User: How does this nanobody sit on its target, a Sphingomonadaceae protein containing a DnaA C-terminal domain?
Target: MDDLFPTQQIDRYASPQSLAEVTRAPVEVCKLIFEMGGCREGVEIIRSNARDMIVCEQRHAISWVARNYIGATFEQIGRALNLDHSVIVRSYARARLLRKMDPDFVDMSDRLSASVRRGTVQRTAARRGRL
Starting nanobody: QVQLQESGGGLVQPGGSLRLSCAASGRTSNIYYMSWFRQAPGKEREFVAVAFWRGGSTFYADSVQGRFTVSRDDAKNTVYLQMNSLKPEDTAVYYCAIALLRGYFIESFYWGQGTQVTVSS

Predicted starting complex, target first:
């Protein structure tokens, strides 16, 4: 009886928390996906098998930021993005190349990494506000 | 500043076909994609299909793969949904959506008002 209701009705696209629960990926990685997708419908496209160049570059940036600024494993990132971890390895490598060669990709990935650091700074500032 | 107008909905028998159209007007520079979603009574809105503008690729929900075809007319900023082999479970209000980019981030996202598709004998 208990198994009838647990996770089957969870809308994985309702929030980063919902996505993290169903994928067992870090919530911080799921927040990156929501940041890039803009809304739950955009998140669905990022997690799809769509091969549009911009969608692929968004996945590359998410993978790079998740690895470098969150410390997520390639398997955790793969669960969040609905991709095999070997694809994430290639996405990470591609992001490193794009960061050397494409200023627009650098701007995108810097903006995305800043959202992680803002969360860290906000938590640190809140604790310091006690001081 | 984008308006979406869907058309082509109606009543059709199981196994039949319909073609939906969605025209975007207003400030439509830098379209990322146009897409179709649907909402059956008592259910959440769900993805159906997407047509990406710059690469020309398409993508479909599993439930419609092989039966539905999305296409576009770039000159008219219009997306189409050809729906074949319709089933009663395809009954829903179908919504068109458009996503506009600024850089790599979605700047804005607009919905149409929807068009009813009813599959019933």
């Amino acid at each position: 009886m208990d198994d009838l209701f647990p996770t089957q009705q969870i809308d994985r696209y309702a929030s980063p928390q919902s996505l993290a629960e169903v994928t067992r990926a870090p919530v911080e990685v799921c927040k990156l996906i929501f940041e890039m997708g803009g809304c739950r419908e955009g998140v669905e496209i990022i997690r799809s098998n769509a091969r549009d160049m911009i969608v692929c570059e968004q996945r590359h940036a998410i993978s790079w930021v998740a690895r470098n600024y969150i410390g997520a494993t390639f398997e955790q990132i793969g669960r969040a993005l609905n991709l095999d971890h070997s694809v994430i390895v290639r996405s990470y490598a591609r992001a490193r190349l794009l960061r050397k060669m494409d200023p627009d990709f650098v701007d995108m990935s810097d903006r995305l990494s800043a959202s992680v650091r803002r969360g860290t700074v906000q938590r640190t500032a809140a604790r310091r506000g006690r001081l | 500043q984008v308006q979406l107008q869907e058309s082509g909905g109606g009543l059709v028998q199981p196994g039949g076909s319909l073609r939906l159209s969605c025209a975007a007007s207003g400030r439509t520079s830098n379209i990322y994609y146009m897409s179709w979603f649907r909402q059956a009574p008592g259910k959440e809105r769900e993805f159906v299909a997407v047509a990406f503008w710059r690469g020309g690729s398409t993508f479909y929900a599993d439930s419609v793969q092989g039966r539905f075809t999305v296409s576009r007319d770039d000159a008219k900023n219009t997306v189409y949904l050809q729906m074949n082999s319709l089933k009663p479970e395809d009954t829903a209000v179908y919504y068109c959506a458009i996503a506009l980019l600024r850089g790599y981030f979605i700047e804005s996202f607009y919905w149409g008002q929807g068009t009813q598709v009813t599959v019933s004998s």

Expert: Numbered sequentially along each chain, CDR1 and CDR2 cover the target from I45 to Q58. CDR3 reaches target M36 and M108, and framework F37 and W111 rest against target E41. Every structure and binding effect described here is computed, not measured.

User: Does the nanobody mutant G55→V gain or lose affinity?

Expert: It loses a great deal of predicted affinity. G55 in CDR2 only grazes target D52, and with valine no reliable pose emerges. The loop may need glycine's flexibility or small size.

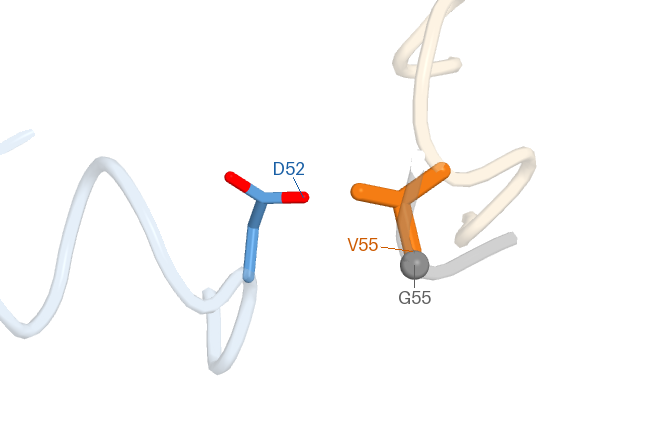
G55→V beside target D52, with the old residue gray, the new one orange and target residues blue. These views use one predicted model apiece and draw its polar contacts as dashes; the text counts only contacts that most of the models share.

User: Would Y33→N make a stronger or weaker candidate?

Expert: Much weaker, by prediction. Y33 in CDR1 lies against target I45, while the mutant has no dependable placement. Small, polar asparagine probably cannot cover that hydrophobic side chain.

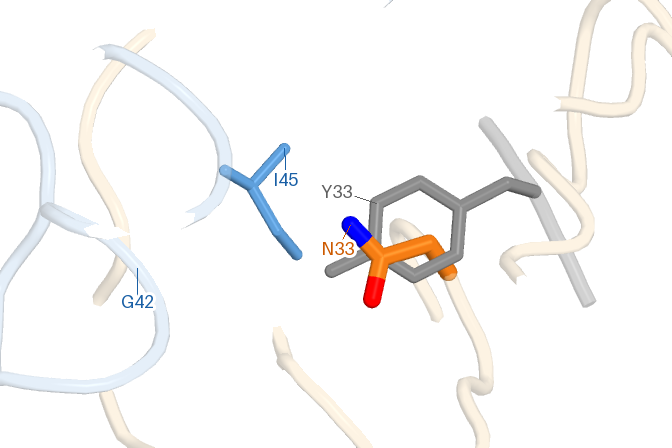
Y33→N with target G42 and I45.

User: Might Y33→R/G55→E/F109→W weaken the binder?

Expert: Yes, it is modelled as weaker. R33 trades target I45 for a salt bridge with E41, E55 brings negative charge near target D52, and W109 in CDR3 still meets target C39. Lost packing and repulsion could both contribute.

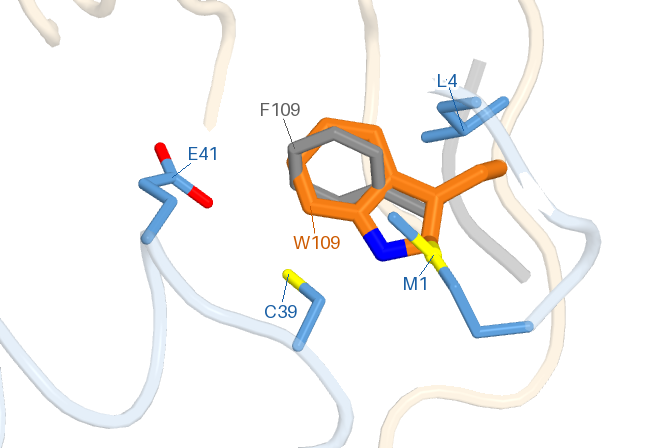
F109→W with target M1, L4, C39 and E41.

User: Is binding worse or better with Y33→F/S108→D?

Expert: Predicted binding is worse. F33 still covers target I45, and CDR3 position 108 has no lasting contact before or after, so the contacts leave the loss unexplained.

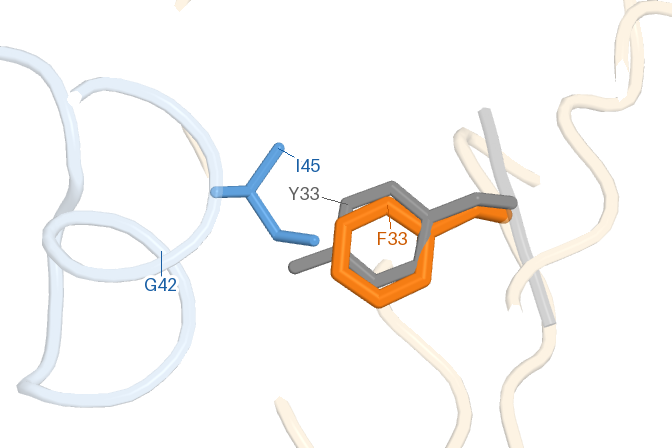
Y33→F with target G42 and I45.

User: Y33→R/F109→G would impair recognition. True?

Expert: True, in the prediction. R33 pairs with target E41 and keeps I45, but G109 hardly reaches target C39. The pose shifts, and binder F52 leaves target I45. The new salt bridge apparently cannot compensate.

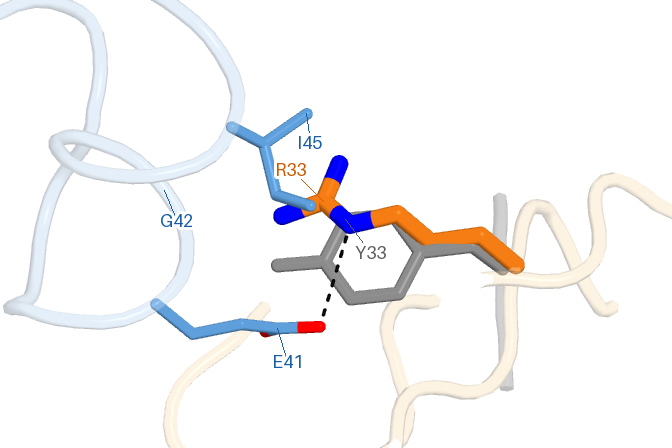
Y33→R with target E41, G42 and I45.

User: What's F52→V/Y104→W/F105→Y likely to do to binding?

Expert: It is expected to diminish it sharply. F52 in CDR2 normally nestles among target I45, A50, D52 and V55, while Y104 and F105 in CDR3 share target M108. No convincing pose remains, and the three effects cannot be separated.

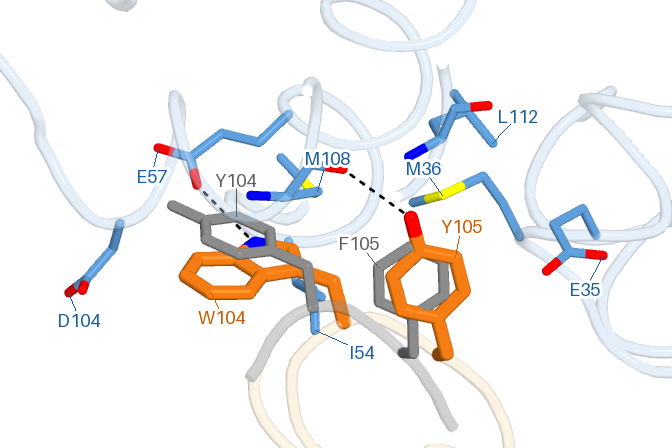
Y104→W/F105→Y near target M36, E57 and M108.

User: Does S57→R gain or lose affinity against the running best?

Expert: It loses predicted affinity. This CDR2 position goes from brushing target D52 to brushing R51, with no salt bridge. Binder F59 and Y60 gain contacts, but F52 loses target I45 and F59 loses target S48, suggesting that arginine disturbs the loop's seating.

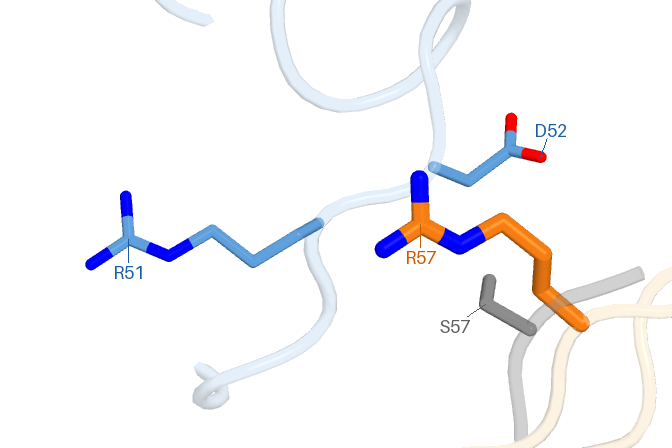
S57→R with target R51 and D52.

User: Would F52→Y/Y104→R be stronger or weaker?

Expert: Far weaker, as modelled, with no trustworthy pose. A hydroxyl may fit poorly where F52 sits, and arginine removes the ring lying on target E57 and M108. Either could be responsible.

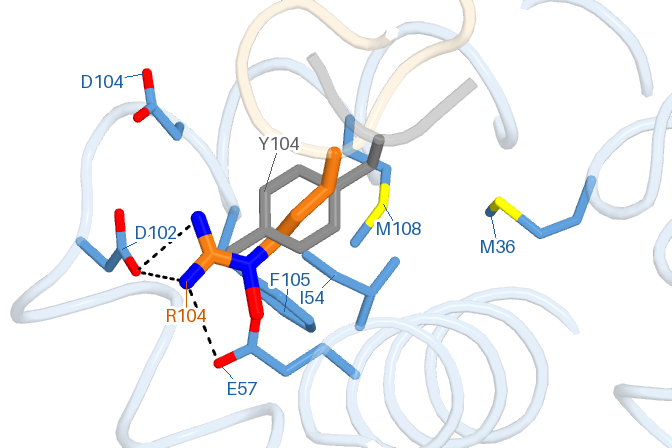
Y104→R near target I54, E57 and M108.

User: Can you tell me if Y32→G weakens the binder?

Expert: It is predicted to be stronger, in fact, and becomes the running best. Y32 in CDR1 lies on target I54 and V55 and hydrogen-bonds to Q58, whereas glycine just skims I54. However, binder S57 gains a hydrogen bond to target D52, and framework F47 reaches target I45. Removing the ring may let its neighbours settle.

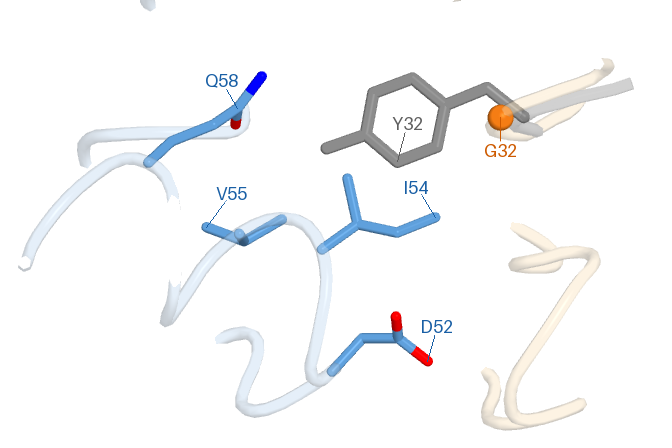
Y32→G with target D52, I54, V55 and Q58.

User: From there, is binding worse or better with G32→L/I106→P?

Expert: Much worse, by prediction. L32 meets target I54, but binder L101 loses that contact and S57 its hydrogen bond. I106 in CDR3 makes a backbone hydrogen bond with target M36, which disappears with proline, plausibly because proline has no amide hydrogen.

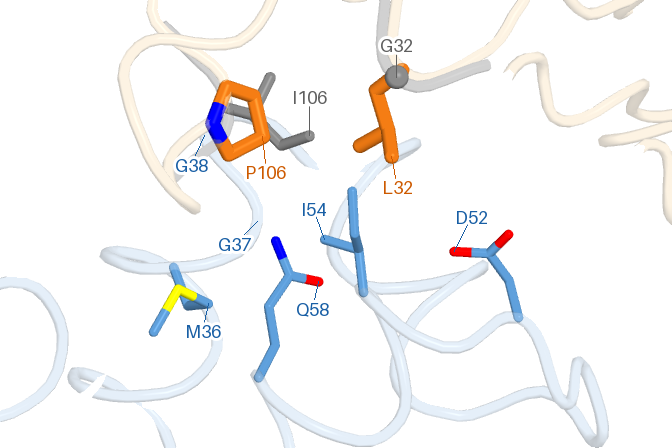
G32→L/I106→P near target M36, G37 and I54.

User: V50→W/L101→M/F105→W would impair recognition. True?

Expert: Not true; predicted recognition stays about steady, and the running best stands. W50 in CDR2 spreads over target E44, I45 and S48, while M101 loosens from target I54 and W105 loses target E35 and L112. Gains and losses may cancel.

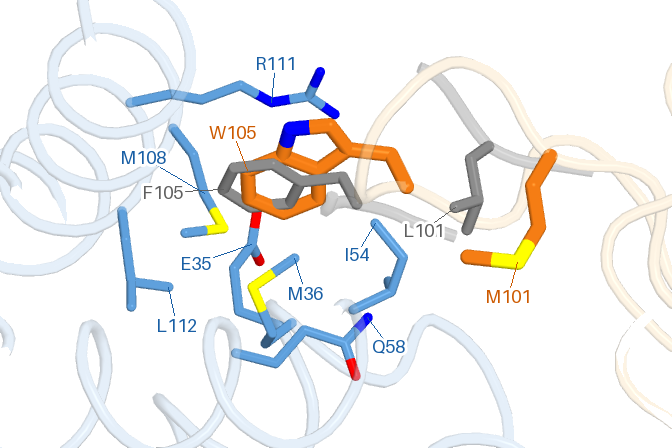
L101→M/F105→W near target M36, I54 and M108.

User: What's L101→I/Y104→F likely to do?

Expert: It is expected to enhance binding greatly, and both CDR3 changes carry forward. I101 keeps target I54. F104, like the tyrosine, lies on target I54, E57 and M108, with a backbone hydrogen bond to Q58. Framework E44 moves away from the like-charged target D11. Such similar contacts explain little, though shedding a hydroxyl may suit this partly hydrophobic patch.

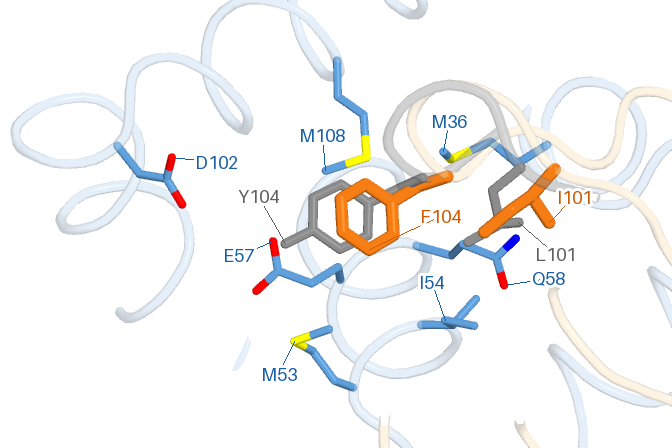
L101→I/Y104→F near target I54, E57, Q58 and M108.

User: Does F105→M/I106→L gain or lose affinity?

Expert: It loses computed affinity. F105 spans target E35, M36, M108, R111 and L112, whereas M105 holds only the two methionines. L106 rests on target G37 and G38 but lacks the backbone bond to M36. Either loss could matter.

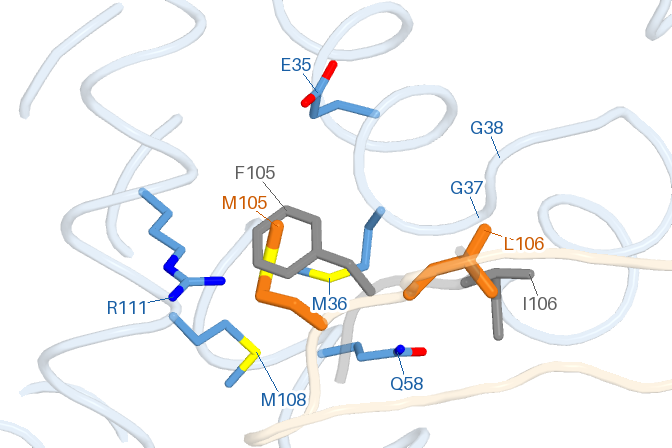
F105→M/I106→L near target M36, G37, M108 and R111.

User: Would F59→P/R102→S/I106→S be a stronger or weaker candidate?

Expert: Far weaker, the prediction suggests, with no reliable placement. The changes remove the CDR2 ring covering target S48, N49 and A50, a faint contact with target R111, and the hydrophobic side chain on target G37. Proline might also distort its strand.

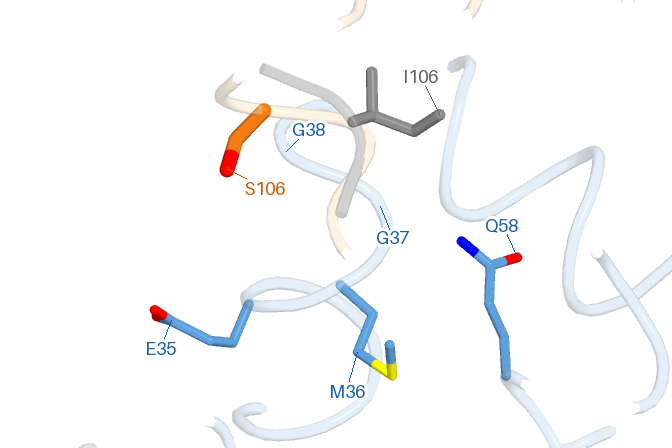
I106→S near target M36, G37 and G38.

User: I wonder whether F59→Y/F105→W/I106→D makes a weaker binder.

Expert: Yes, much weaker as modelled, and its pose is uncertain. W105 appears in an earlier, roughly neutral mutant, so suspicion falls more on aspartate's charge beside target G37 or the added hydroxyl near target S48 to A50.

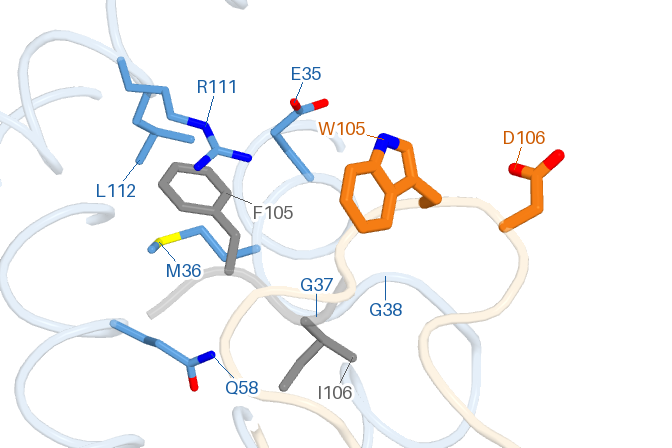
F105→W/I106→D laid onto the earlier design's pose, near target M36, G37 and R111.

User: Is binding worse or better with R54→M/L100→I/I106→V?

Expert: Predicted binding is better, making this the running best. V106 keeps the backbone bond to target M36 and covers G38 as well as G37. M54 in CDR2 gives up a glancing contact with target M53, and CDR3 position 100 has no steady contact either way. Compact valine may suit the glycines, though its effect is not isolated.

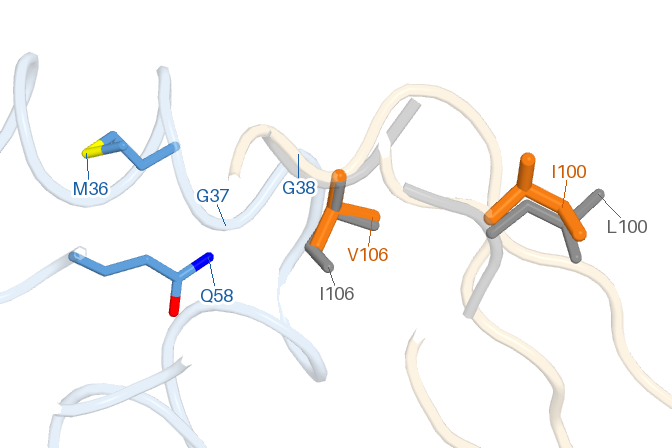
L100→I/I106→V with target M36, G37, G38 and Q58.

User: F52→L would impair recognition. True?

Expert: True, predicted recognition is severely impaired. Leucine keeps target D52 but loses I45, A50 and V55. Hydrophobicity alone seems insufficient without the ring's breadth.

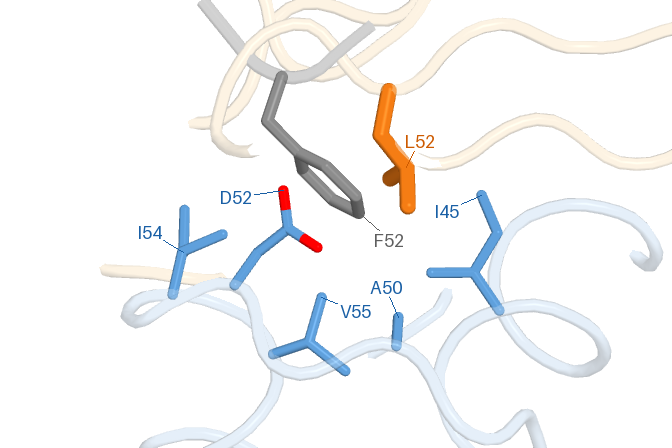
F52→L near target I45, A50, D52 and V55.

User: Which design is best overall?

Expert: The one carrying Y32→G/R54→M/L100→I/L101→I/Y104→F/I106→V, predicted to bind far better than the start, with a confidently modelled interface.
Final sequence: QVQLQESGGGLVQPGGSLRLSCAASGRTSNIGYMSWFRQAPGKEREFVAVAFWMGGSTFYADSVQGRFTVSRDDAKNTVYLQMNSLKPEDTAVYYCAIAIIRGFFVESFYWGQGTQVTVSS

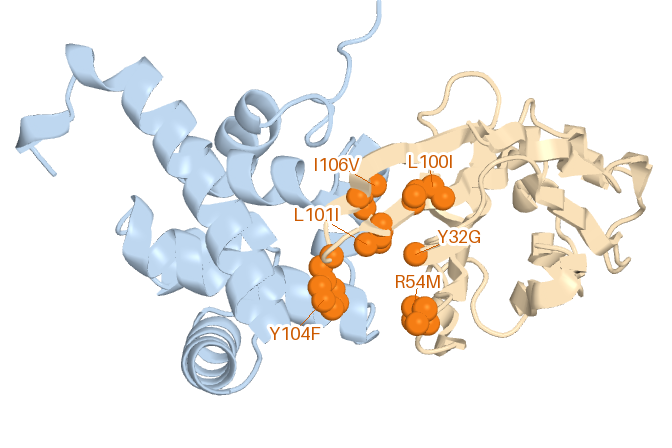
The final complex, with the target pale blue, the binder pale orange and changed side chains as orange spheres.

User: What does this target want from a binder?

Expert: The predictions favor aromatic rings on two patches. Binder Y33 and F52 cover target I45, with F59 alongside on target S48 to A50. Binder F104 and F105 share the surface around target M108. Next to them, a branched hydrophobic residue at 106 lies on target G37 and G38 while its backbone bonds to M36.

Polar contacts complete the modelled interface: binder S57 with target D52, and salt bridges from binder R45 and E107 to target E41 and R111, respectively. Glycine is favored at binder positions 32 and 55.

The predictions argue against shrinking F52, putting asparagine at 33, valine at 55 or arginine at 57. Proline or polar residues at 106 also look unfavorable, although that evidence comes only from combined changes.